# Light- and heavy-chain edits against a Rap1a immunity protein domain: a worked example

The target is a Rap1a immunity protein domain-containing protein from Bacteria candidate phyla.

Target sequence: MKKVYGYVALACVVLAAGEAAAITGNDYQRLTPQERAMYVAGTLEGWIVADTVMRARPSAMFSTTFGQIVRCVSGRLSTAEVRTLVDRFVSRNPGERKQDMGQLVLLALDEACRK

Starting antibody, heavy and light variable domains: VH: QVQLQQSGAELVKPGASVKLSCKASGYDFDIYVMYWVKQRPGQGLEWIGEIEAEEGLTNFNEKFKSKATLTVDKSSSTAYMQLSSLTSEDSAVYYCTRTNFDEYWGQGTLVTVSA VL: DIQMTQSPASLSVSVGETVTITCRASENIYRLLAWYQQKQGKSPQLLVYAADELEDGVPSRFSGSGSGTQYSLKINSLQSEDFGSYYCQHHSAFTRTFGGGTKLEIK

Structure prediction before any mutation:
Amino acid sequence: MKKVYGYVALACVVLAAGEAAAITGNDYQRLTPQERAMYVAGTLEGWIVADTVMRARPSAMFSTTFGQIVRCVSGRLSTAEVRTLVDRFVSRNPGERKQDMGQLVLLALDEACRK
Amino acid sequence: QVQLQQSGAELVKPGASVKLSCKASGYDFDIYVMYWVKQRPGQGLEWIGEIEAEEGLTNFNEKFKSKATLTVDKSSSTAYMQLSSLTSEDSAVYYCTRTNFDEYWGQGTLVTVSA
Amino acid sequence: DIQMTQSPASLSVSVGETVTITCRASENIYRLLAWYQQKQGKSPQLLVYAADELEDGVPSRFSGSGSGTQYSLKINSLQSEDFGSYYCQHHSAFTRTFGGGTKLEIK
């Protein structure tokens, strides 16, 4: 957690320079490979924690699809492996690059986990 | 058929270096991560580090950062691990592995460090 | 540095018995834990990921559980083909750490 917080803070500082908008697929593509790895690590860590909280307090309001996607990759894929999936998805889907990057990570993992 | 074919057994003297290879076939080498595992005789498994083939980024177990160097040759779909300044503690079987949902392991390479 | 403490180190059991192997992490690992089986002379094979998700093709007599710092692998109705060594593995954002292993011997 401590190392990931440092990298997430770096990514957030880059985004905070422009007013409170999530980065897009286009923004992501302008990042270096190391920066993309940090973005993915921060996103996954946040989702893993969120899934853990939701499993302790089940709610009909939360999608089982989200939990399934998080658990599909948790403890199975490294950050490097997930970054590769995400990079490939963004590269292969130019029409989607205007979307928020959180949505693009979810779509990439959903596609990979449906196999 | 995915296969990871590792180089043959090595008998080396203390203080020398050795370079182990792991040739991949049956998948797109460039978009996967390769990692390496050490197993001393009668001992457990130790994760050494990983390299992603597309960008060459590496992550290491701190114990092995000064011992192991990881590289890839995309044109031959081959991953390499060089072990330096060998001692008897480096005598082990070394595995390469590719994960990302379907896990494949090489057959292992025995390294014996003997005076 | 997250340390993984696996117990027991070895276990002698008979076919048909139920076995539990445990793994303790030095800090919360958020269910980022896998279990591997290694039969003698073979490379390791993944059994369980995300603490409790069975890998495809793994018999249902295997199950994983746990959260926080404490995790377990349970083998119900042990079969003769289940002997070998078992390892937990935590993988963080950037690294992986194996437990010390459990050697499962048939009595």

The structures and the binding verdicts below all come from computation; nothing here was measured in a lab. Residues are numbered sequentially along each chain.

## 1. Heavy L57→F, light L33→E, light R96→T

Heavy L57, in CDR-H2, packed against target P33. Light L33, in CDR-L1, had no steady contact with the target, while light R96, in CDR-L3, formed a salt bridge with target E81. The edits put a larger aromatic ring at 57, an acid at 33 and a short, uncharged side chain at 96.

This mutant was much less likely to bind, by the model, so the parent sequence stayed as it was. No trustworthy bound pose came out, which leaves no new contacts to read. The bulk of F may have suited the spot beside P33 poorly, but the three edits cannot be separated.

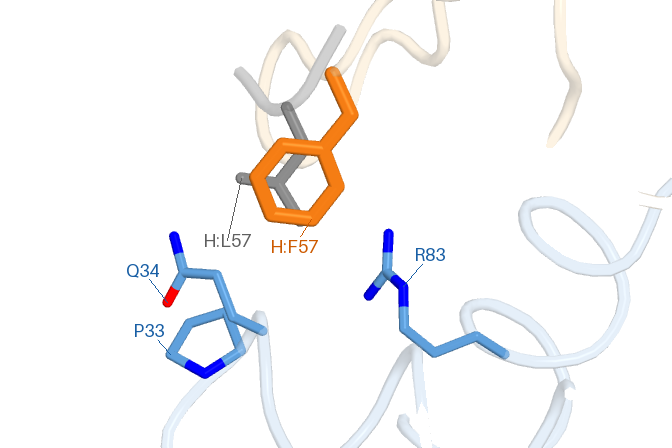
Close-up of heavy L57→F near target P33, Q34 and R83, with the old side chain in gray, the new one in orange and the target's residues in blue. Dashes in these pictures mark polar contacts in a single prediction; the text follows the consensus of the predictions, so the two can differ.

## 2. Heavy N100→F, light F94→V

Heavy N100, in CDR-H3, rested on target L77. Light F94, in CDR-L3, covered target M38, A41 and T79 with its ring. One edit added an aromatic side chain and the other took one away.

The calculation strongly disfavored the pair, and the parent sequence was kept. Again the model could not place the mutant with any confidence. V is much smaller than F, so lost coverage around A41 is a plausible cause, though N100→F may have contributed just as much.

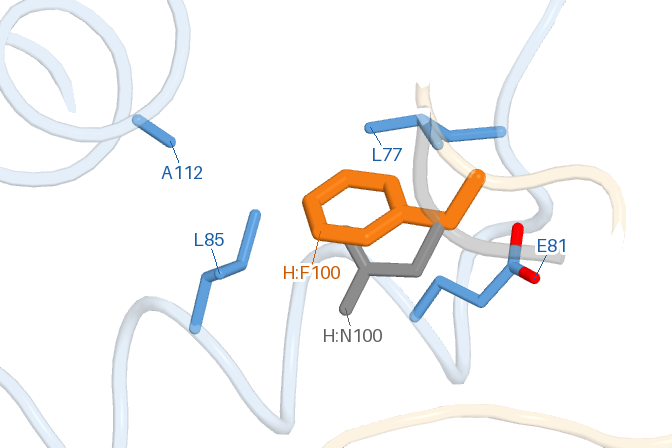
Close-up of heavy N100→F with target L77, E81, L85 and A112.

## 3. Heavy V33→L, light Y49→E

Heavy V33, in CDR-H1, packed on target A80 and E81. Light Y49 is a framework residue next to CDR-L2; it both packed on target R76 and hydrogen-bonded to it. The mutant had a longer aliphatic side chain at 33 and an acid at 49.

Binding was predicted to weaken greatly, and the parent sequence did not change. Without a reliable pose, the fate of these contacts is unknown. E can pair with an arginine by charge but lacks tyrosine's ring, and that loss may have mattered at R76.

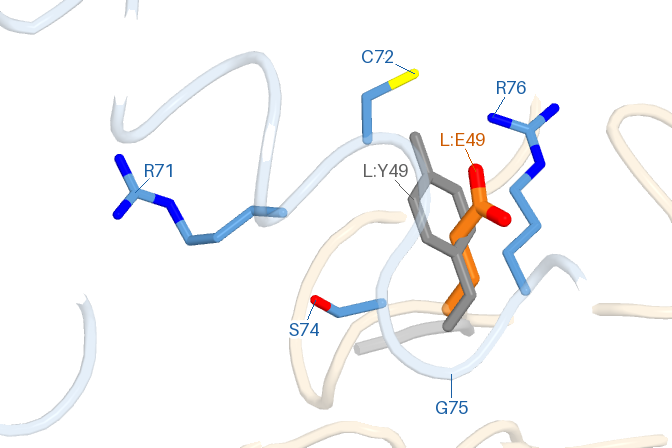
Close-up of light Y49→E, laid onto the earlier design's pose, with target R71, C72, S74, G75 and R76.

## 4. Heavy E50→D, heavy E52→Y

Both residues belong to CDR-H2. Heavy E50 made only slight contact with target S78 and A80. Heavy E52 did more, packing on target R83 and forming a salt bridge with it. E50→D shortened an acid; E52→Y replaced an acid with a neutral aromatic.

By the model, this mutant was far less likely to bind than the parent sequence, which was retained. The predicted complex was too uncertain to yield contacts. Y cannot form a salt bridge with R83, a likely cost, but E50→D was never tested apart from it.

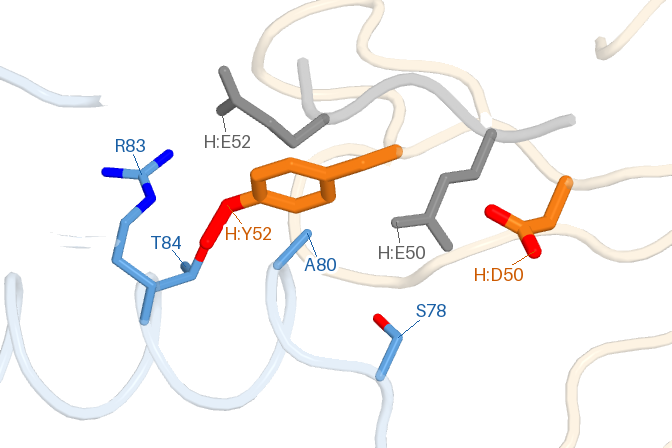
Close-up of heavy E52→Y and E50→D with target S78, A80, R83 and T84.

## 5. Light R31→Y, light A50→M, light S92→D

Light R31, in CDR-L1, sat close to target R55, placing two positive charges near each other. Light A50, in CDR-L2, packed on target S74. Light S92, in CDR-L3, had no steady contact.

This combination was predicted to strengthen binding, and all three edits were carried into the parent sequence. Y31 packed on target T52 and R55, and M50 reached R71, S74 and G75. D92 still touched nothing steadily. There were losses too: heavy E55 gave up its salt bridge with R36, and light H91 its contacts with L77. Swapping a repelled charge for a neutral ring beside R55 is a reasonable explanation, though the edits' shares are unknown.

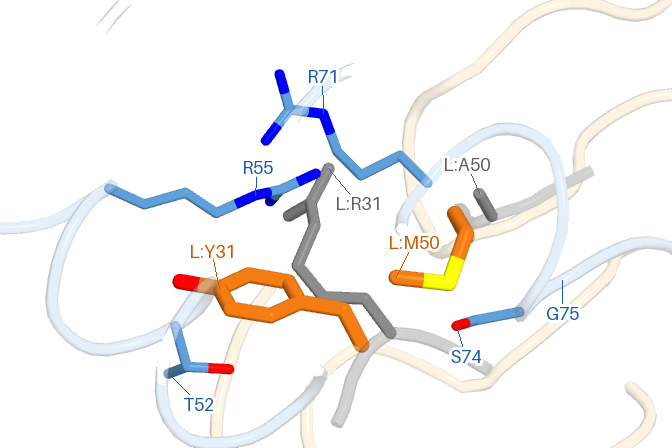
Close-up of light A50→M and R31→Y with target T52, R55, R71, S74 and G75.

## 6. Heavy L57→I, light I29→L

Heavy L57 was still packed on target P33. Light I29, in CDR-L1, had no steady contact with the target. Both edits exchanged one branched aliphatic side chain for another of the same size.

The model saw essentially no difference, so the parent sequence was left alone. I57 kept the contact with P33, and L29 remained out of reach of the target. Light H91 gained packing on L77 and S78, while light Y49 and M50 lost theirs on G75. Such similar side chains probably did nearly the same job.

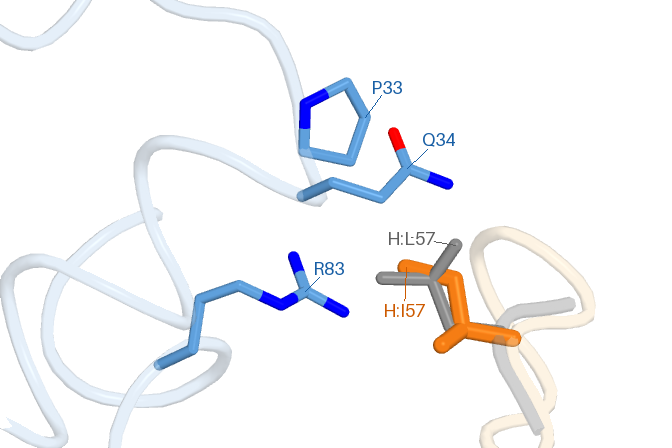
Close-up of heavy L57→I with target P33, Q34 and R83.

## 7. Light Y49→E, light R96→Q

Light Y49 now packed on target G75 and R76. Light R96 had only a faint contact with target S78. Here the framework edit to an acid returned, this time beside a neutral side chain at 96.

The calculation disfavored this mutant, and neither edit was kept. E49 did form a salt bridge with R76, and light E53 formed another. Even so, heavy F101 lost its backbone hydrogen bond to R76 and its packing on A112, and light Y31 came off R55. A new charge pair apparently did not make up for what was lost, perhaps including the tyrosine ring.

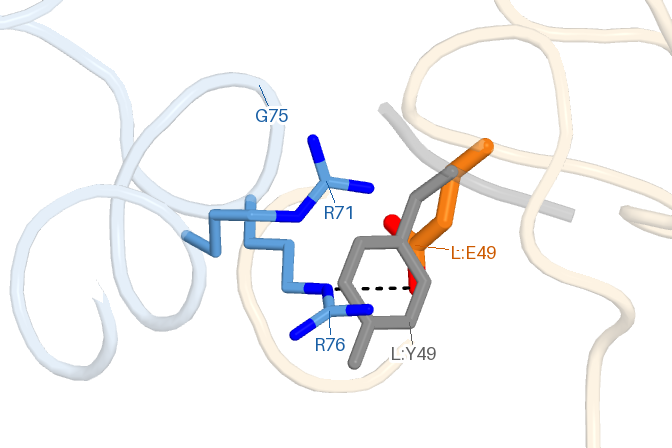
Close-up of light Y49→E with target R71, G75 and R76.

## 8. Light Y30→V, light E55→G

Light Y30, in CDR-L1, packed on target I48, V49 and T52. Light E55, at the end of CDR-L2, held a salt bridge with target R76. The mutant had a small aliphatic side chain at 30 and none at 55.

It was less likely to bind, by the model, and the parent sequence stood. V30 only grazed I48 and V49, and G55 had no steady contact. Light L32 and M50 also lost some packing nearby. V is probably too small to cover the surface that Y30 covered, but the missing E55 salt bridge could explain part of the drop.

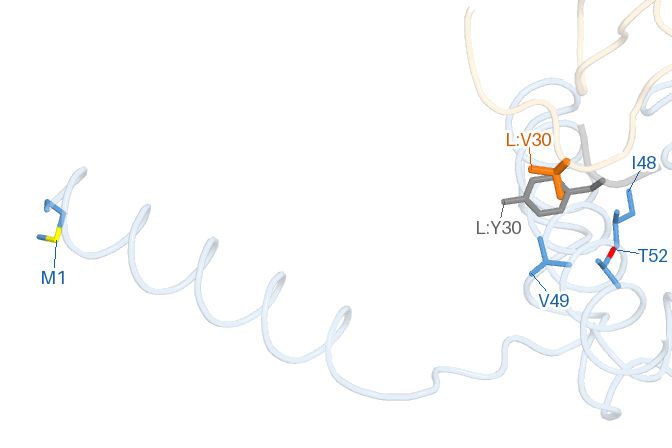
Close-up of light Y30→V with target M1, I48, V49 and T52.

## 9. Heavy F101→Y, light Y30→M

Heavy F101, in CDR-H3, packed on target C72, L77, A112 and C113, and its backbone hydrogen-bonded to R76. Light Y30 was again on I48, V49 and T52. The first edit added a hydroxyl to a ring; the second replaced a ring with a flexible chain.

Binding was predicted to weaken, so both edits were dropped. Y101 kept the backbone bond but packed only on R76, and M30 kept only V49. Heavy E55 regained its salt bridge with R36, without rescuing the result. The polar hydroxyl may have been unwelcome on the greasy surface that F101 had occupied.

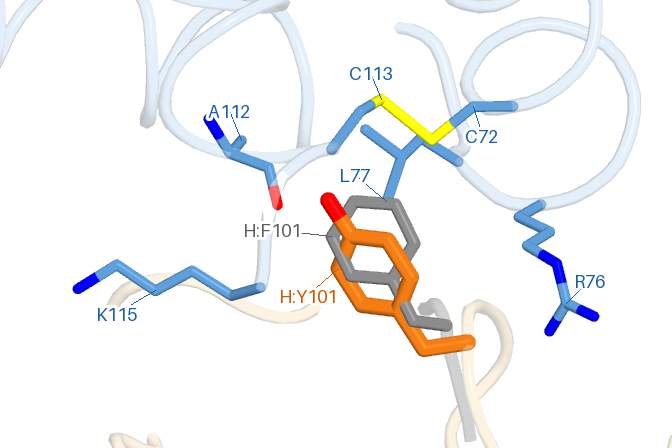
Close-up of heavy F101→Y with target C72, R76, L77, A112, C113 and K115.

## 10. Heavy D102→P, light I29→V

Heavy D102, next to F101 in CDR-H3, made marginal contact with target R76. Light I29 had no steady contact. The edits brought in a proline at 102 and a slightly smaller aliphatic at 29.

This mutant was disfavored by the calculation, and the parent sequence remained in place. Neither new residue touched the target steadily. The visible losses were next door: F101 no longer made its backbone bond to R76 or packed on A112, and light Y30 left V49. Proline restricts the backbone, which may have disturbed F101.

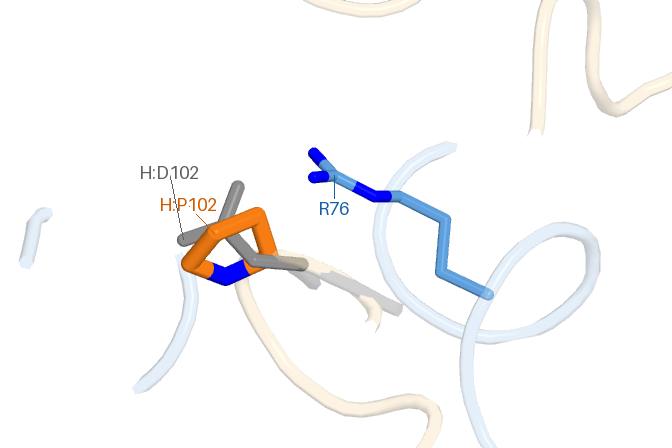
Close-up of heavy D102→P with target R76.

## 11. Heavy M34→S, light A93→S

Heavy M34, in CDR-H1, had no steady contact with the target. Light A93, in CDR-L3, used its backbone to hydrogen-bond to target T79. Both edits introduced a small polar side chain.

The mutant was more likely to bind, by the model, and became the new parent sequence. S93 kept the backbone bond to T79 and added a side-chain hydrogen bond to E45. S34 still touched nothing. On the heavy chain, D30 gained a salt bridge with R88, E55 regained one with R36, and E54 packed on T84; N100 lost L77, and light E53 lost its salt bridge with R71. The hydroxyl at 93 offers a plausible reason, since alanine's side chain cannot hydrogen-bond, but M34→S was not isolated.

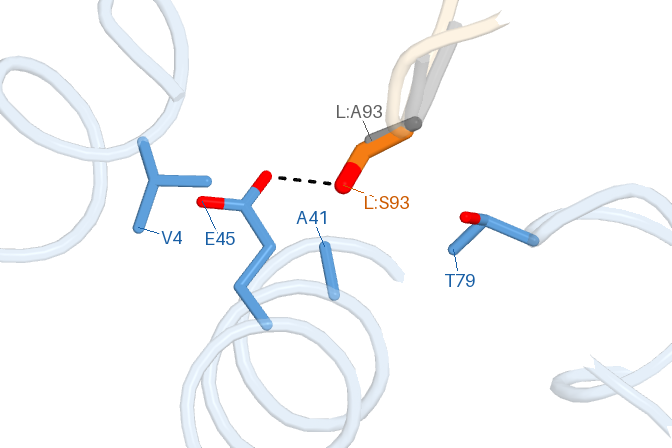
Close-up of light A93→S with target V4, A41, E45 and T79.

## 12. Light L32→N, light F94→L

Light L32, in CDR-L1, packed on target I48. Light F94 packed on target A41. The edits made 32 polar and replaced the ring at 94 with a smaller aliphatic.

The model judged this pair far less likely to bind, and the parent sequence was retained. N32 had only weak contact with I48 and S74, and L94 packed on Y7 instead of A41. Light S93 picked up contacts with A41 and T79. Losing the aromatic ring at 94 may have hurt, with the polar N beside I48 an equally open suspect.

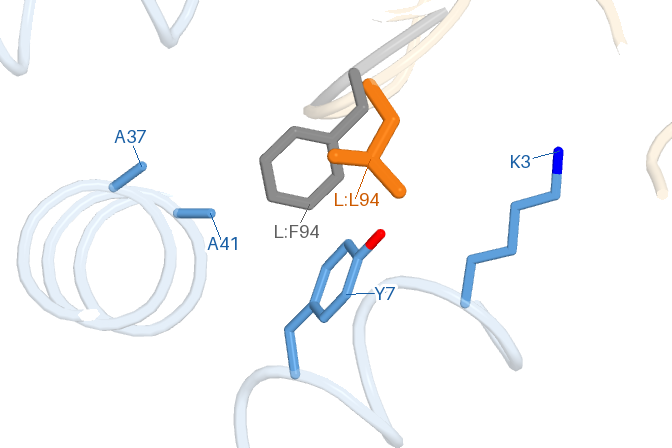
Close-up of light F94→L with target K3, Y7, A37 and A41.

## 13. Heavy D30→V, light D92→E, light F94→R

Heavy D30, in CDR-H1, held the salt bridge with target R88. Light D92 had no steady contact, and light F94 sat on A41. The mutant lost an acid at 30, lengthened one at 92 and placed a positive charge at 94.

A large drop in binding was predicted, and none of the edits was kept. V30 had no steady contact, E92 came only loosely near K3, and R94 made slight contact with M38. Some contacts improved elsewhere, including light E53 with R71. A charged side chain is a poor substitute for a ring on A41, which may be part of the answer, but the loss at D30 is tangled up with it.

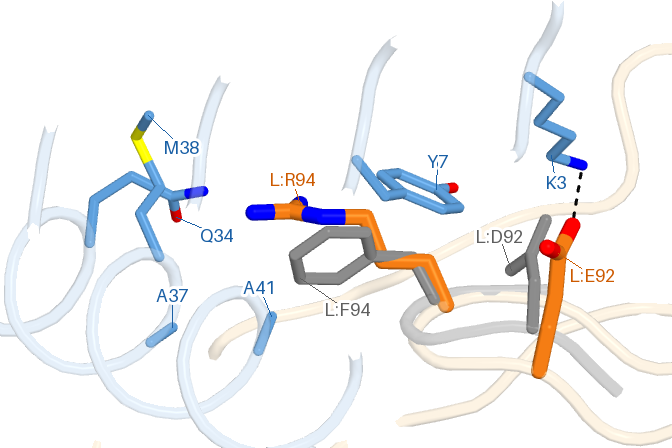
Close-up of light F94→R and D92→E with target K3, Y7, Q34, A37, M38 and A41.

## 14. Heavy Y32→H, heavy F101→D

Heavy Y32, in CDR-H1, only skimmed target E81. Heavy F101 packed on target C72, R76, L77, A112 and C113. The second edit replaced that ring with a short acid.

The mutant was predicted to bind less well, and the parent sequence carried on. D101 made a backbone hydrogen bond to R76 but lost all of the packing, and H32 had no steady contact. Heavy E54 also lost a salt bridge with R88. A small, charged side chain probably cannot replace F on this largely nonpolar surface.

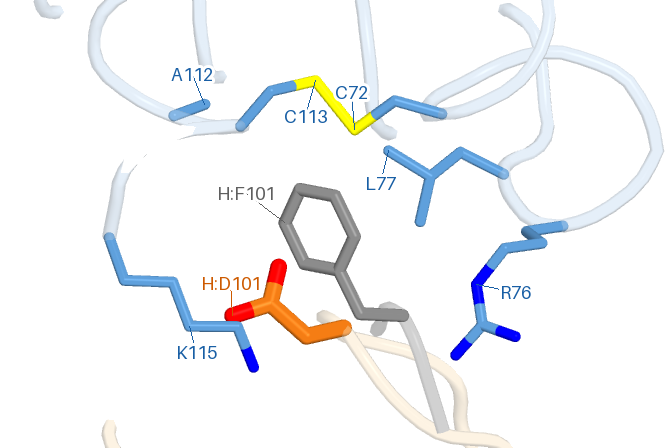
Close-up of heavy F101→D with target C72, R76, L77, A112, C113 and K115.

## 15. Heavy E55→M, light D52→Q

Heavy E55, in CDR-H2, packed on target P33 and formed a salt bridge with R36, though it also sat near the like-charged D87. Light D52, in CDR-L2, had a salt bridge with target R55. Both edits removed a negative charge.

The calculation strongly disfavored the result, and the parent sequence was unchanged. M55 still packed on P33 but had no charge for R36, and Q52 barely reached R55. Losing two salt bridges at once is the likeliest reading, without showing which mattered more.

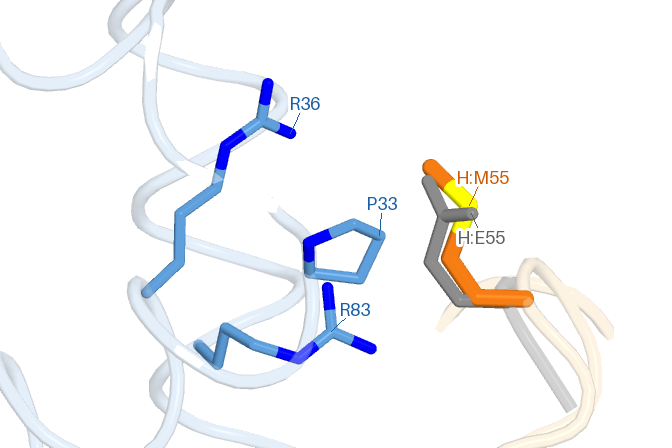
Close-up of heavy E55→M with target P33, R36 and R83.

## 16. Heavy F29→S, heavy V33→T

Heavy F29, in CDR-H1, had no steady contact with the target. Heavy V33 packed on target A80 and E81. The edits put hydroxyl-bearing side chains at both positions.

This mutant was favored by the calculation, and both edits joined the parent sequence. T33 formed side-chain hydrogen bonds to S78 and E81, packed on S78, and made a backbone bond to E81. S29 remained without steady contact. Heavy I31 gained packing on E81, whereas E55 lost its salt bridge with R36. T is close to V in size but can hydrogen-bond, which fits the polar neighbors, though F29→S may also have helped.

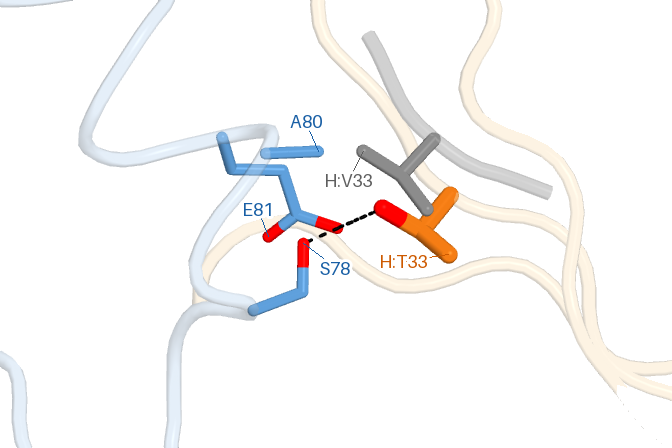
Close-up of heavy V33→T with target S78, A80 and E81.

## The final design

The mutant from trial 16 was the overall best, and the model rated it far more likely to bind than the starting antibody.

Final antibody, heavy and light variable domains: VH: QVQLQQSGAELVKPGASVKLSCKASGYDSDIYTSYWVKQRPGQGLEWIGEIEAEEGLTNFNEKFKSKATLTVDKSSSTAYMQLSSLTSEDSAVYYCTRTNFDEYWGQGTLVTVSA VL: DIQMTQSPASLSVSVGETVTITCRASENIYYLLAWYQQKQGKSPQLLVYMADELEDGVPSRFSGSGSGTQYSLKINSLQSEDFGSYYCQHHDSFTRTFGGGTKLEIK

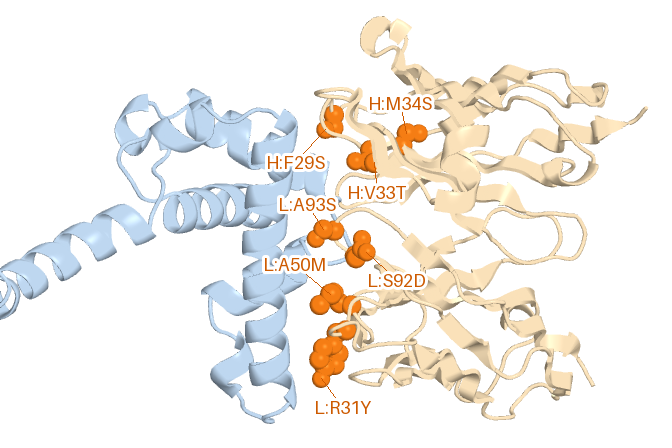
The whole final complex, with the target in pale blue, the binder in pale orange and the side chains that differ from the start shown as orange spheres.

## What this target wants from a binder

The predictions favored an aromatic side chain at heavy 101, to cover target C72, L77 and A112. F did this best; Y and D both appeared in weaker mutants. Light F94, over A41 and T79, looked similar: V, L and R all came with large predicted losses. Light Y30, near V49 and T52, also seemed worth keeping over V or M. Each of these edits had a partner, so the pattern is suggestive, not proven.

The target's arginines favored acids in the right places: heavy D30 and E54 at R88, heavy E52 at R83, and light D52 at R55. More acid was not always better. Light Y49→E sat in two losing mutants, even with a salt bridge to R76 in one of them. Heavy E55 is best kept as an acid for now, though the final design did without its R36 salt bridge.

Small hydroxyl side chains suited heavy 33, near S78 and E81, and light 93, near E45. Light Y31 and M50 came in together with a gain, adding packing around R55 and S74. At heavy 57, L and I looked interchangeable against P33.

Avoid placing a positive charge beside R55, a polar or charged group where heavy F101 packs, or a smaller or charged side chain in place of light F94.